User: How can a nanobody suit a surface that mixes charged groups, which are costly to take out of water, with nonpolar ones that favor burial? The target is the exonuclease domain of Staphylococcus aureus PolC-type DNA polymerase III.

Target: YVVFDVETTGLSNQYDKIIELAAVKVHNGEIIDKFERFSNPHERLSETIINLTHITDDMLVDAPEIEEVLTEFKEWVGDAIFVAHNASFDMGFIDTGYERLGFGPSTNGVIDTLELSRTINTEYGKHGLNFLAKKYGVELTQHHRAIYDTEATAYIF

Starting nanobody: EVQLLESGGGLVQPGGSLRLSCAASGFGSLIRQMSWVRQAPGKGPEWVSGIRWSDGRTYYADSVKGRFTISRDNSKNTLYLQMNSLRAEDTAVYYCAKRVIGLFLGSLIYRGQGTLVTVSS

Modelled complex:
């Protein structure tokens, strides 16, 4: 399995750019390899993106082009099964990038952990982060957890 | 997420120094980056500094370059922020944060409870 995630400049795989591609290769429940690359989007990041991702322009100025990153990623992945949260988003960026490079869309199997979570616990999936934050007492601390860590904190509590 | 504990904050005079620590556990192979973020009273969060876990490269906001140094001790799973030449505008709650690959939650940033730094005469 390859568990992967992309950070982007926005939500559109047609107009926005990948700025980081990170993945781990998992075999028999153990991480056996890692892939981590920044990609230079050739545009400045908004303050919203910086606060959401903790990625800044200085991290990206010397980063490789997305074409090089995706070429390396495709070779590194091989025929492994992709695993991602809300995988249609991340796969949209990957497949769009592959198509622009002439590789065609990926043929790898895909497991969407968001779809799996919805099957197991639909009540929480419908109410989103705000409901989970209140249920697990995140609002009661009033010590202003950063918006970027709230979902994970609520689920783990 | 509960494995990030900041310490080392306090009251310091302008021009003084503090060293913040962040005790961290569960950072295994999933760690992408560690960061310091601060939030002054009545303001939004401000990213301060980061260290890329794979190669140890460090990054700083322009407001702190030359005054702050981020470092880590891998043997103790501890992140540090050395703050020198402190100014009144550095007054904030400082949080350490980690970015990881989340299996069920996508890209995740965890942060601790924070430690207060007050720079005042």
């Amino acid at each position: 399995y390859v568990v992967f995630d992309v950070e982007t400049t926005g939500l559109s795989n047609q107009y926005d750019k990948i700025i980081e591609l990170a993945a781990v290769k998992v075999h028999n429940g153990e991480i056996i390899d890692k892939f981590e690359r920044f990609s230079n989007p050739h545009e400045r990041l908004s303050e919203t993106i910086i606060n959401l991702t903790h990625i800044t322009d200085d991290m990206l100025v010397d980063a490789p082009e997305i074409e090089e990153v995706l070429t390396e990623f495709k070779e590194w992945v091989g025929d492994a099964i992709f695993v991602a949260h809300n995988a249609s988003f991340d796969m949209g960026f990957i497949d769009t990038g592959y198509e622009r490079l002439g590789f065609g869309p990926s043929t790898n199997g895909v497991i969407d952990t968001l779809e799996l979570s919805r099957t197991i616990n639909t009540e929480y999936g419908k109410h989103g982060l705000n409901f989970l934050a209140k249920k697990y007492g995140v609002e009661l601390t009033q010590h202003h957890r950063a918006i970027y860590d709230t979902e994970a904190t609520a689920y783990i509590f | 997420e509960v494995q990030l504990l900041e310490s080392g904050g306090g009251l310091v005079q302008p021009g003084g120094s503090l060293r913040l620590s962040c005790a961290a556990s569960g950072f295994g192979s999933l760690i992408r980056q560690m960061s310091w973020v601060r939030q002054a009273p009545g303001k939004g969060p401000e990213w301060v500094s980061g260290i890329r876990w794979s190669d140890g490269r460090t990054y700083y906001a322009d407001s702190v370059k030359g005054r702050f140094t981020i470092s880590r001790d891998n043997s103790k799973n501890t992140l540090y922020l050395q703050m020198n030449s402190l100014r009144a505008e550095d007054t904030a709650v400082y949080y350490c944060a980690k970015r990881v690959i989340g299996l069920f939650l996508g890209s995740l940033i965890y942060r601790g409870q924070g430690t207060l730094v007050t720079v005042s005469s």

Expert: We can compare mutants, each against its parent, the best design so far. All structures and effects come from computation, not from experiment. Numbering runs sequentially along each chain, without an antibody scheme.

User: What happens with methionine in place of Ile101 and tyrosine in place of Ser107, in the binder's CDR3 loop?

Expert: This mutant is a poorer predicted binder. Neither it nor the parent has a reliable pose, so contacts cannot explain why.

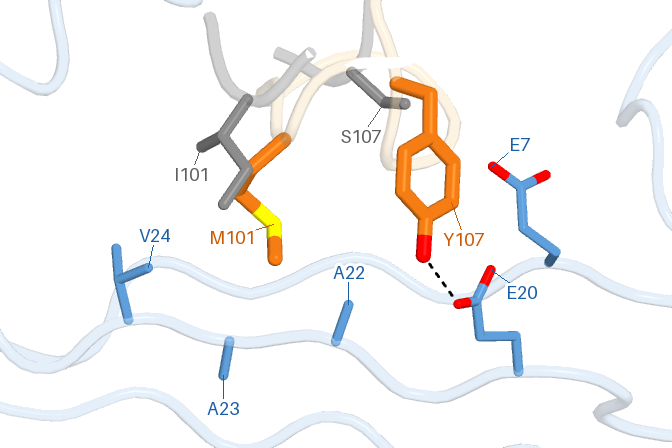
Methionine in place of Ile101 and tyrosine in place of Ser107 (old gray, new orange) near target Glu7, Glu20 and Ala22 (blue), with the parent overlaid on the mutant's pose. Each close-up shows one of several predicted models, with close polar atoms joined by dashes; some don't hold up in repeat predictions, and the text doesn't count them.

User: And lysine in place of Tyr59 in CDR2, with histidine in place of Leu105 and arginine in place of Ile109 in CDR3?

Expert: The combination is inferior by the score, and its placement remains uncertain.

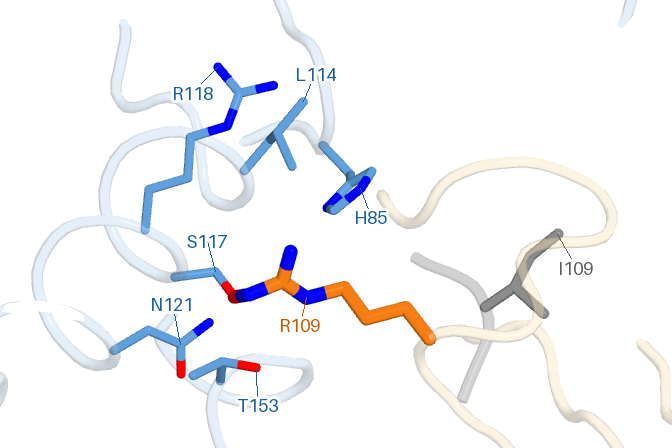
Arginine in place of Ile109 near target Leu114, Ser117 and Arg118, with the parent overlaid on the mutant's pose.

User: What about histidine in place of Gln33, in CDR1?

Expert: It gives a poorer predicted binder, again without a trustworthy interface to interpret.

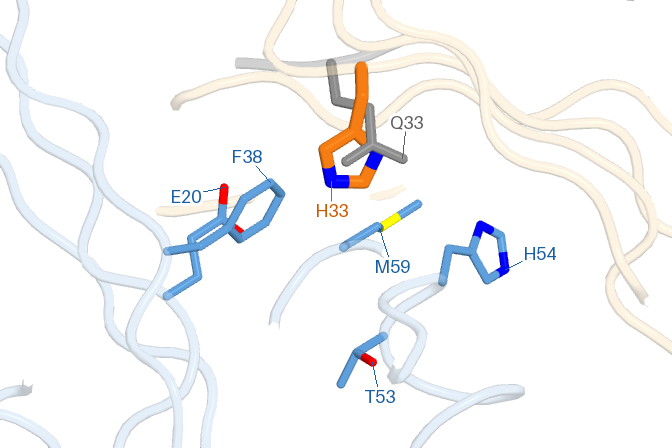
Histidine in place of Gln33, with target Phe38, His54 and Met59.

User: Glutamine in place of Phe104, in CDR3?

Expert: The score is about level. Trading the ring for an amide leaves the pose unresolved, and the starting design remains the parent.

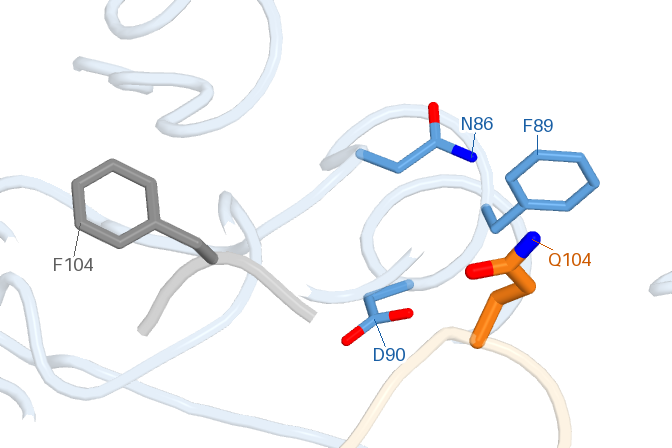
Glutamine in place of Phe104 near target Asn86, Phe89 and Asp90, with the parent overlaid on the mutant's pose.

User: How about leucine in place of both Arg32 and Gln33 in CDR1, with lysine in place of Arg99 in CDR3?

Expert: This is a far better predicted binder and becomes the parent. A credible pose appears, with Leu32 against target Ala22 and Glu36, and Leu33 against target His54 and Met59. Lys99 forms salt bridges with target Glu7 and Glu20 and hydrogen-bonds to the backbone of target Thr53. Nonpolar packing and charge pairing probably both contribute, but no single mutation can take the credit.

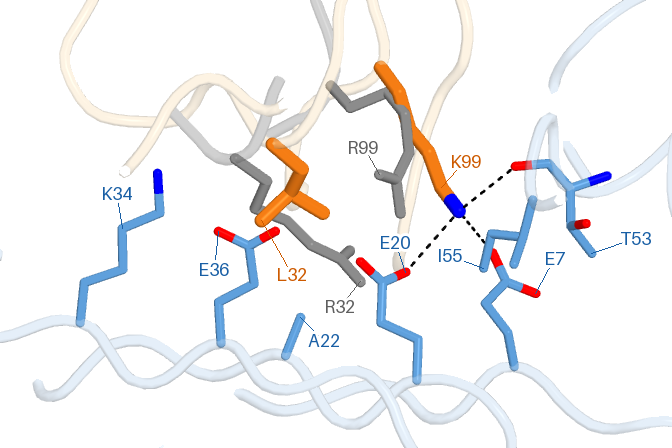
Lysine in place of Arg99 and leucine in place of Arg32, with target Glu7, Glu20, Ala22 and Glu36.

User: Glutamine in place of Leu105 and arginine in place of Ser107, in CDR3?

Expert: The pair is inferior by the score. Leu105 only grazes the target, whereas Gln105 meets target Tyr155 and Ile156. Ser107 hydrogen-bonds to target Asp5, while Arg107 forms salt bridges with target Asp5, Glu7 and Glu20. However, the pose moves and binder Lys99 loses its bridge to Glu7, suggesting that the two cations compete.

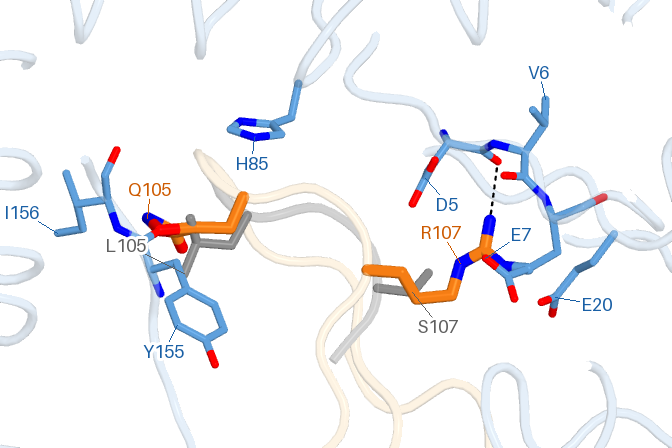
Arginine in place of Ser107 and glutamine in place of Leu105, with target Asp5, Glu7, Glu20 and Tyr155.

User: What of tryptophan in place of Leu30, asparagine in place of Arg57 and lysine in place of Phe104, one in each CDR?

Expert: They make a poorer predicted binder. In a shifted pose, Trp30 keeps leucine's contact with target Ile31 and adds target Val24 and Lys34. But Asn57 drops the salt bridge to target Asp62, and Lys104 leaves target Thr113 and Ser117 for Phe157. Either loss could matter.

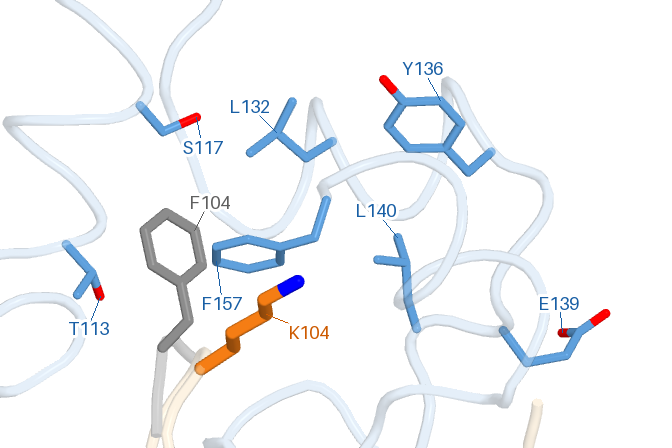
Lysine in place of Phe104, with target Thr113, Ser117 and Phe157.

User: Lysine in place of Leu32, in CDR1?

Expert: By the score, it is inferior. Leucine rests on target Ala22 and Glu36; lysine keeps Ala22 and pairs with target Glu7 and Glu20. The binder moves, losing the bridge from its Arg52 to target Glu36 and some packing elsewhere. The new salt bridges apparently do not repay that disruption.

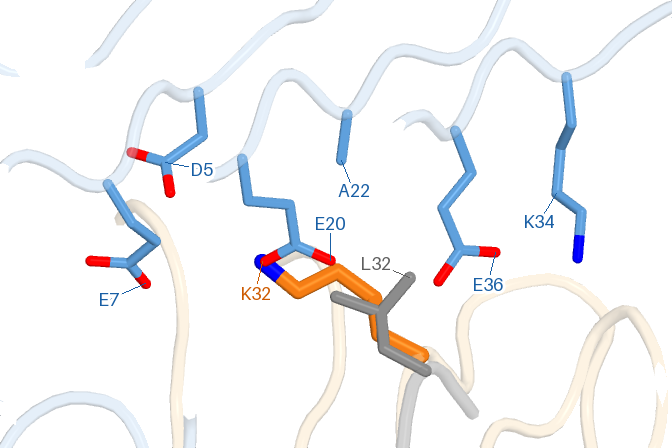
Lysine in place of Leu32, with target Glu7, Glu20, Ala22 and Glu36.

User: And asparagine in place of Leu32, with tyrosine in place of both Ala97 and Leu103 in CDR3?

Expert: That mutant is a far poorer predicted binder, with no dependable pose. In the parent, Leu32 covers target Ala22, Ala97 skims target His54, and Leu103 lies against target Val3, Val24 and Ile31. Added polarity or bulk may spoil this fit, though the effects cannot be separated.

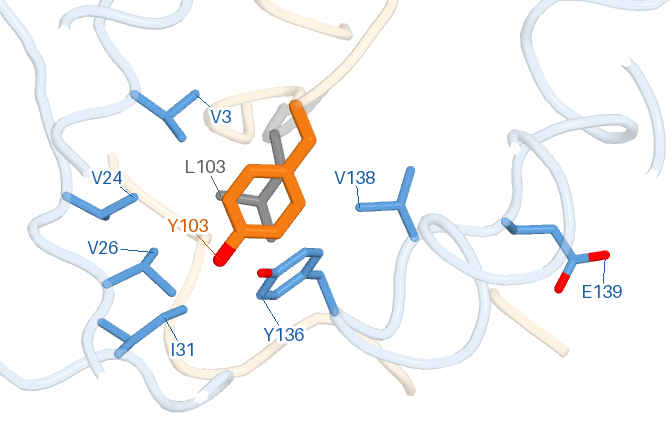
Tyrosine in place of Leu103, with target Val3, Val24 and Ile31.

User: Lysine in place of Ser54, in CDR2?

Expert: It is slightly superior by the score and is carried forward. Serine hardly reaches target Glu36, while the longer lysine hydrogen-bonds to its backbone in an adjusted pose. Repulsion from nearby target Arg37 may limit the gain.

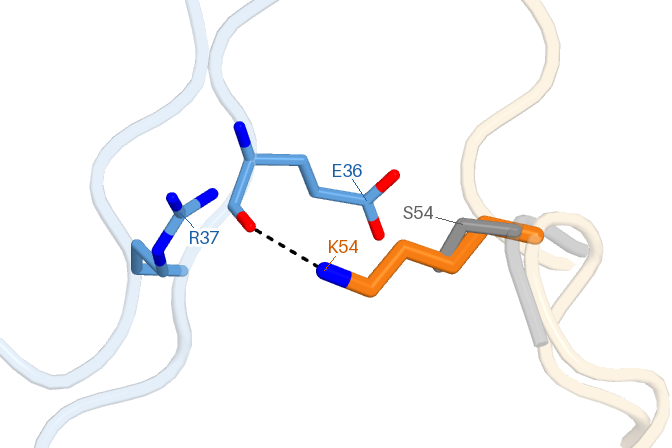
Lysine in place of Ser54, with target Glu36 and Arg37.

User: What does asparagine in place of Gly106 do in CDR3?

Expert: It yields a poorer predicted binder. Glycine only brushes target Asp5 and His85, whereas asparagine presses against both and target Ile156. The pose changes, however, and binder Ile101 loses target Ala23 while binder Phe104 loses its backbone hydrogen bond to target His85. The loop may need glycine's small size or flexibility.

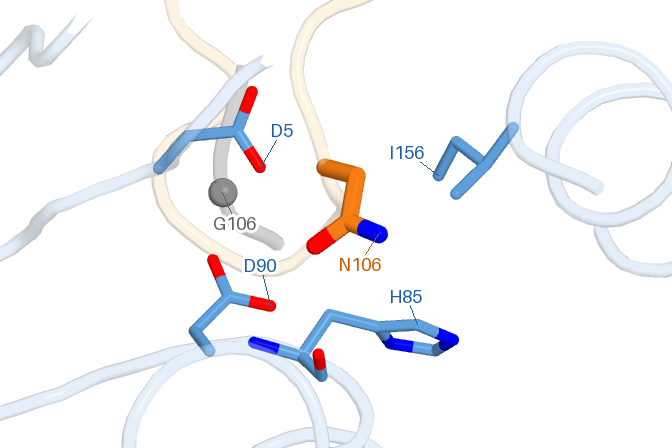
Asparagine in place of Gly106, with target Asp5, His85 and Ile156.

User: Threonine in place of Leu33, in CDR1?

Expert: This one is inferior by the score. Leucine's packing against target His54 and Met59 disappears, and binder Ser35 also loses that histidine as the pose moves. Threonine is probably too short and polar to substitute.

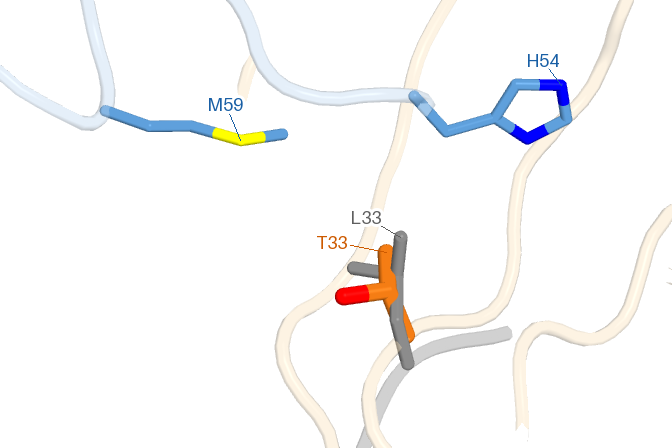
Threonine in place of Leu33, with target His54 and Met59.

User: Arginine in place of Leu105, in CDR3?

Expert: Predicted binding is essentially unchanged, so the parent stays. Leucine touches target Tyr148 in this parent, while arginine, in a shifted pose, just grazes target His85. The leucine contact seems dispensable.

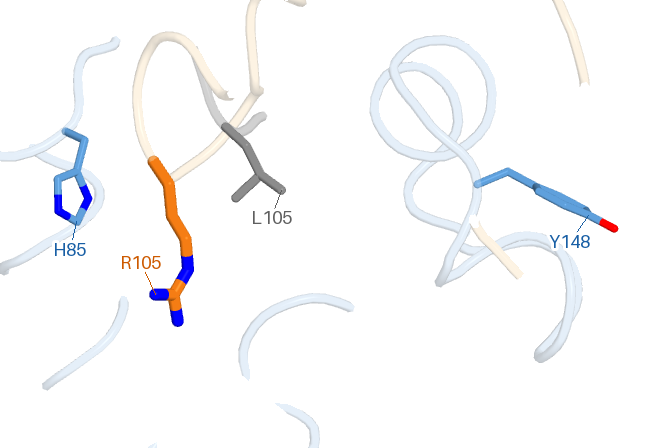
Arginine in place of Leu105, with target His85 and Tyr148.

User: How about leucine in place of Ile101 and valine in place of Leu108, both in CDR3?

Expert: The result is a better predicted binder and the new parent. With some repositioning, Leu101 keeps isoleucine's contacts with target Ala22 and Ala23 and extends along the strand to Val24. Val108 makes no lasting contact, where leucine skims target Arg145 and Asp149. Leucine's branching may fit the nonpolar strand better, but neither mutation is tested alone.

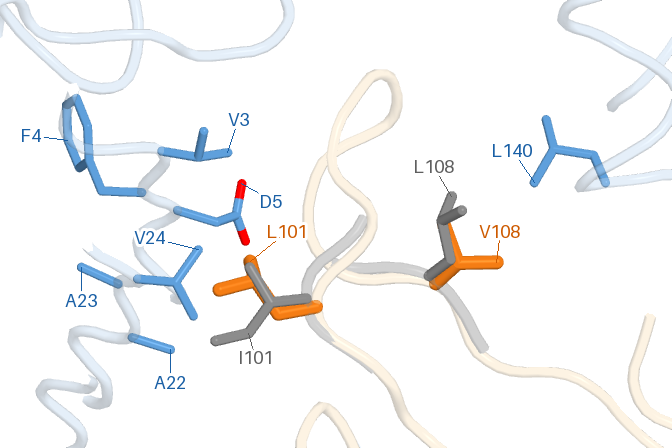
Leucine in place of Ile101 and valine in place of Leu108, with target Ala22, Ala23 and Val24.

User: Aspartate in place of Gly102, in CDR3?

Expert: By the score it is slightly superior, and it is kept. Both residues make only marginal contact with target Val3, so the contacts do not explain the gain.

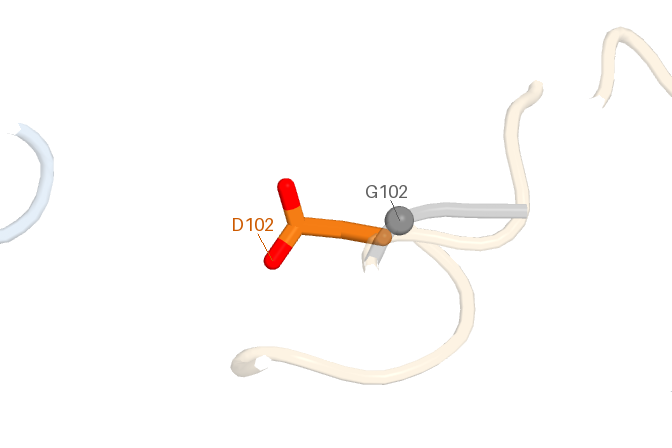
Aspartate in place of Gly102, with no target residue close enough to draw.

User: Glutamate in place of Leu105, in CDR3?

Expert: The score hardly moves, and leucine stays. Both lie at the edge of target His85, and glutamate also brushes target Lys126. Tolerance of either charge suggests a peripheral position.

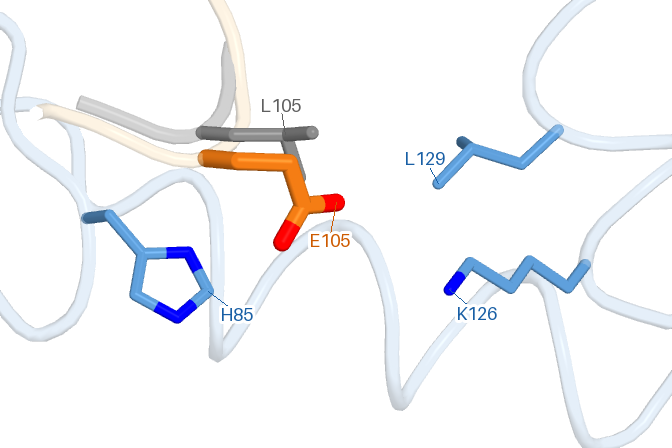
Glutamate in place of Leu105, with target His85 and Lys126.

User: What about isoleucine in place of Lys54 in CDR2 and tryptophan in place of Lys99 in CDR3?

Expert: The mutant is far inferior by the score and cannot be placed reliably. Isoleucine's side chain cannot reproduce Lys54's hydrogen bond to target Glu36, nor can bulky, neutral tryptophan replace Lys99's salt bridges to target Glu7 and Glu20. Since introducing Lys54 helps only slightly, position 99 is the likelier cause, though it is not isolated.

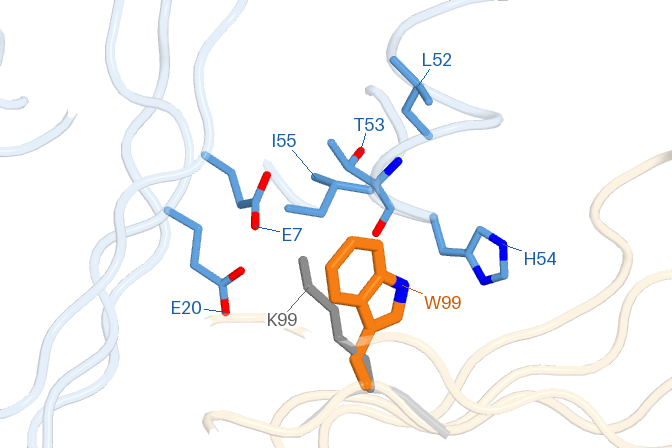
Tryptophan in place of Lys99, with target Glu7, Glu20 and Thr53.

User: Proline in place of Leu30 in CDR1, with phenylalanine in place of Leu103 in CDR3?

Expert: It is a comparable predicted binder, and the parent stands. Position 30 trades target Val24 and Lys34 for Ile31. Phe103 keeps leucine's contact with target Val3 and adds target Tyr1, Val83, Thr113 and Val138. Either the wider packing adds little or the mutations offset each other.

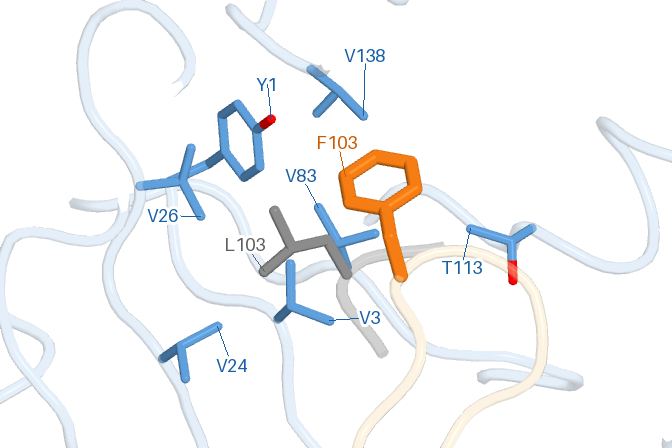
Phenylalanine in place of Leu103, with target Tyr1, Val3, Val83 and Val138.

User: Which design ranks highest overall?

Expert: The one carrying Leu32, Leu33, Lys54, Lys99, Leu101, Asp102 and Val108. It is a far better predicted binder than the start, with an interface modelled at moderate confidence.

Its sequence: EVQLLESGGGLVQPGGSLRLSCAASGFGSLILLMSWVRQAPGKGPEWVSGIRWKDGRTYYADSVKGRFTISRDNSKNTLYLQMNSLRAEDTAVYYCAKKVLDLFLGSVIYRGQGTLVTVSS

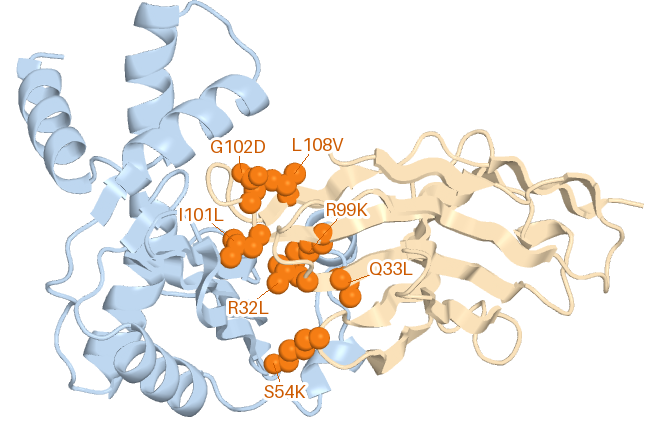
The whole final complex, with the target pale blue, the binder pale orange and side chains that differ from the start as orange spheres.

User: What does this target want from a binder?

Expert: The predictions favor nonpolar packing around a well-placed positive charge. That means leucines at binder positions 32 and 101 against the target strand around Ala22, leucine at 33 against target His54 and Met59, and lysine at 99 pairing with target Glu7 and Glu20. Single mutations support the choices at 32 and 33, whereas those at 99 and 101 rest on combinations.

In the model, binder Phe104 adds packing against target Thr113, Ser117 and Tyr136, and binder Arg52 pairs with target Glu36. The binder's Lys54 and Asp102 each help slightly, and position 105 accepts either charge.

The predictions argue against lysine at 32, threonine at 33 and asparagine in place of Gly106, and less directly against tryptophan at 99 or arginine at 107. Extra contacts tend not to pay when they displace existing ones.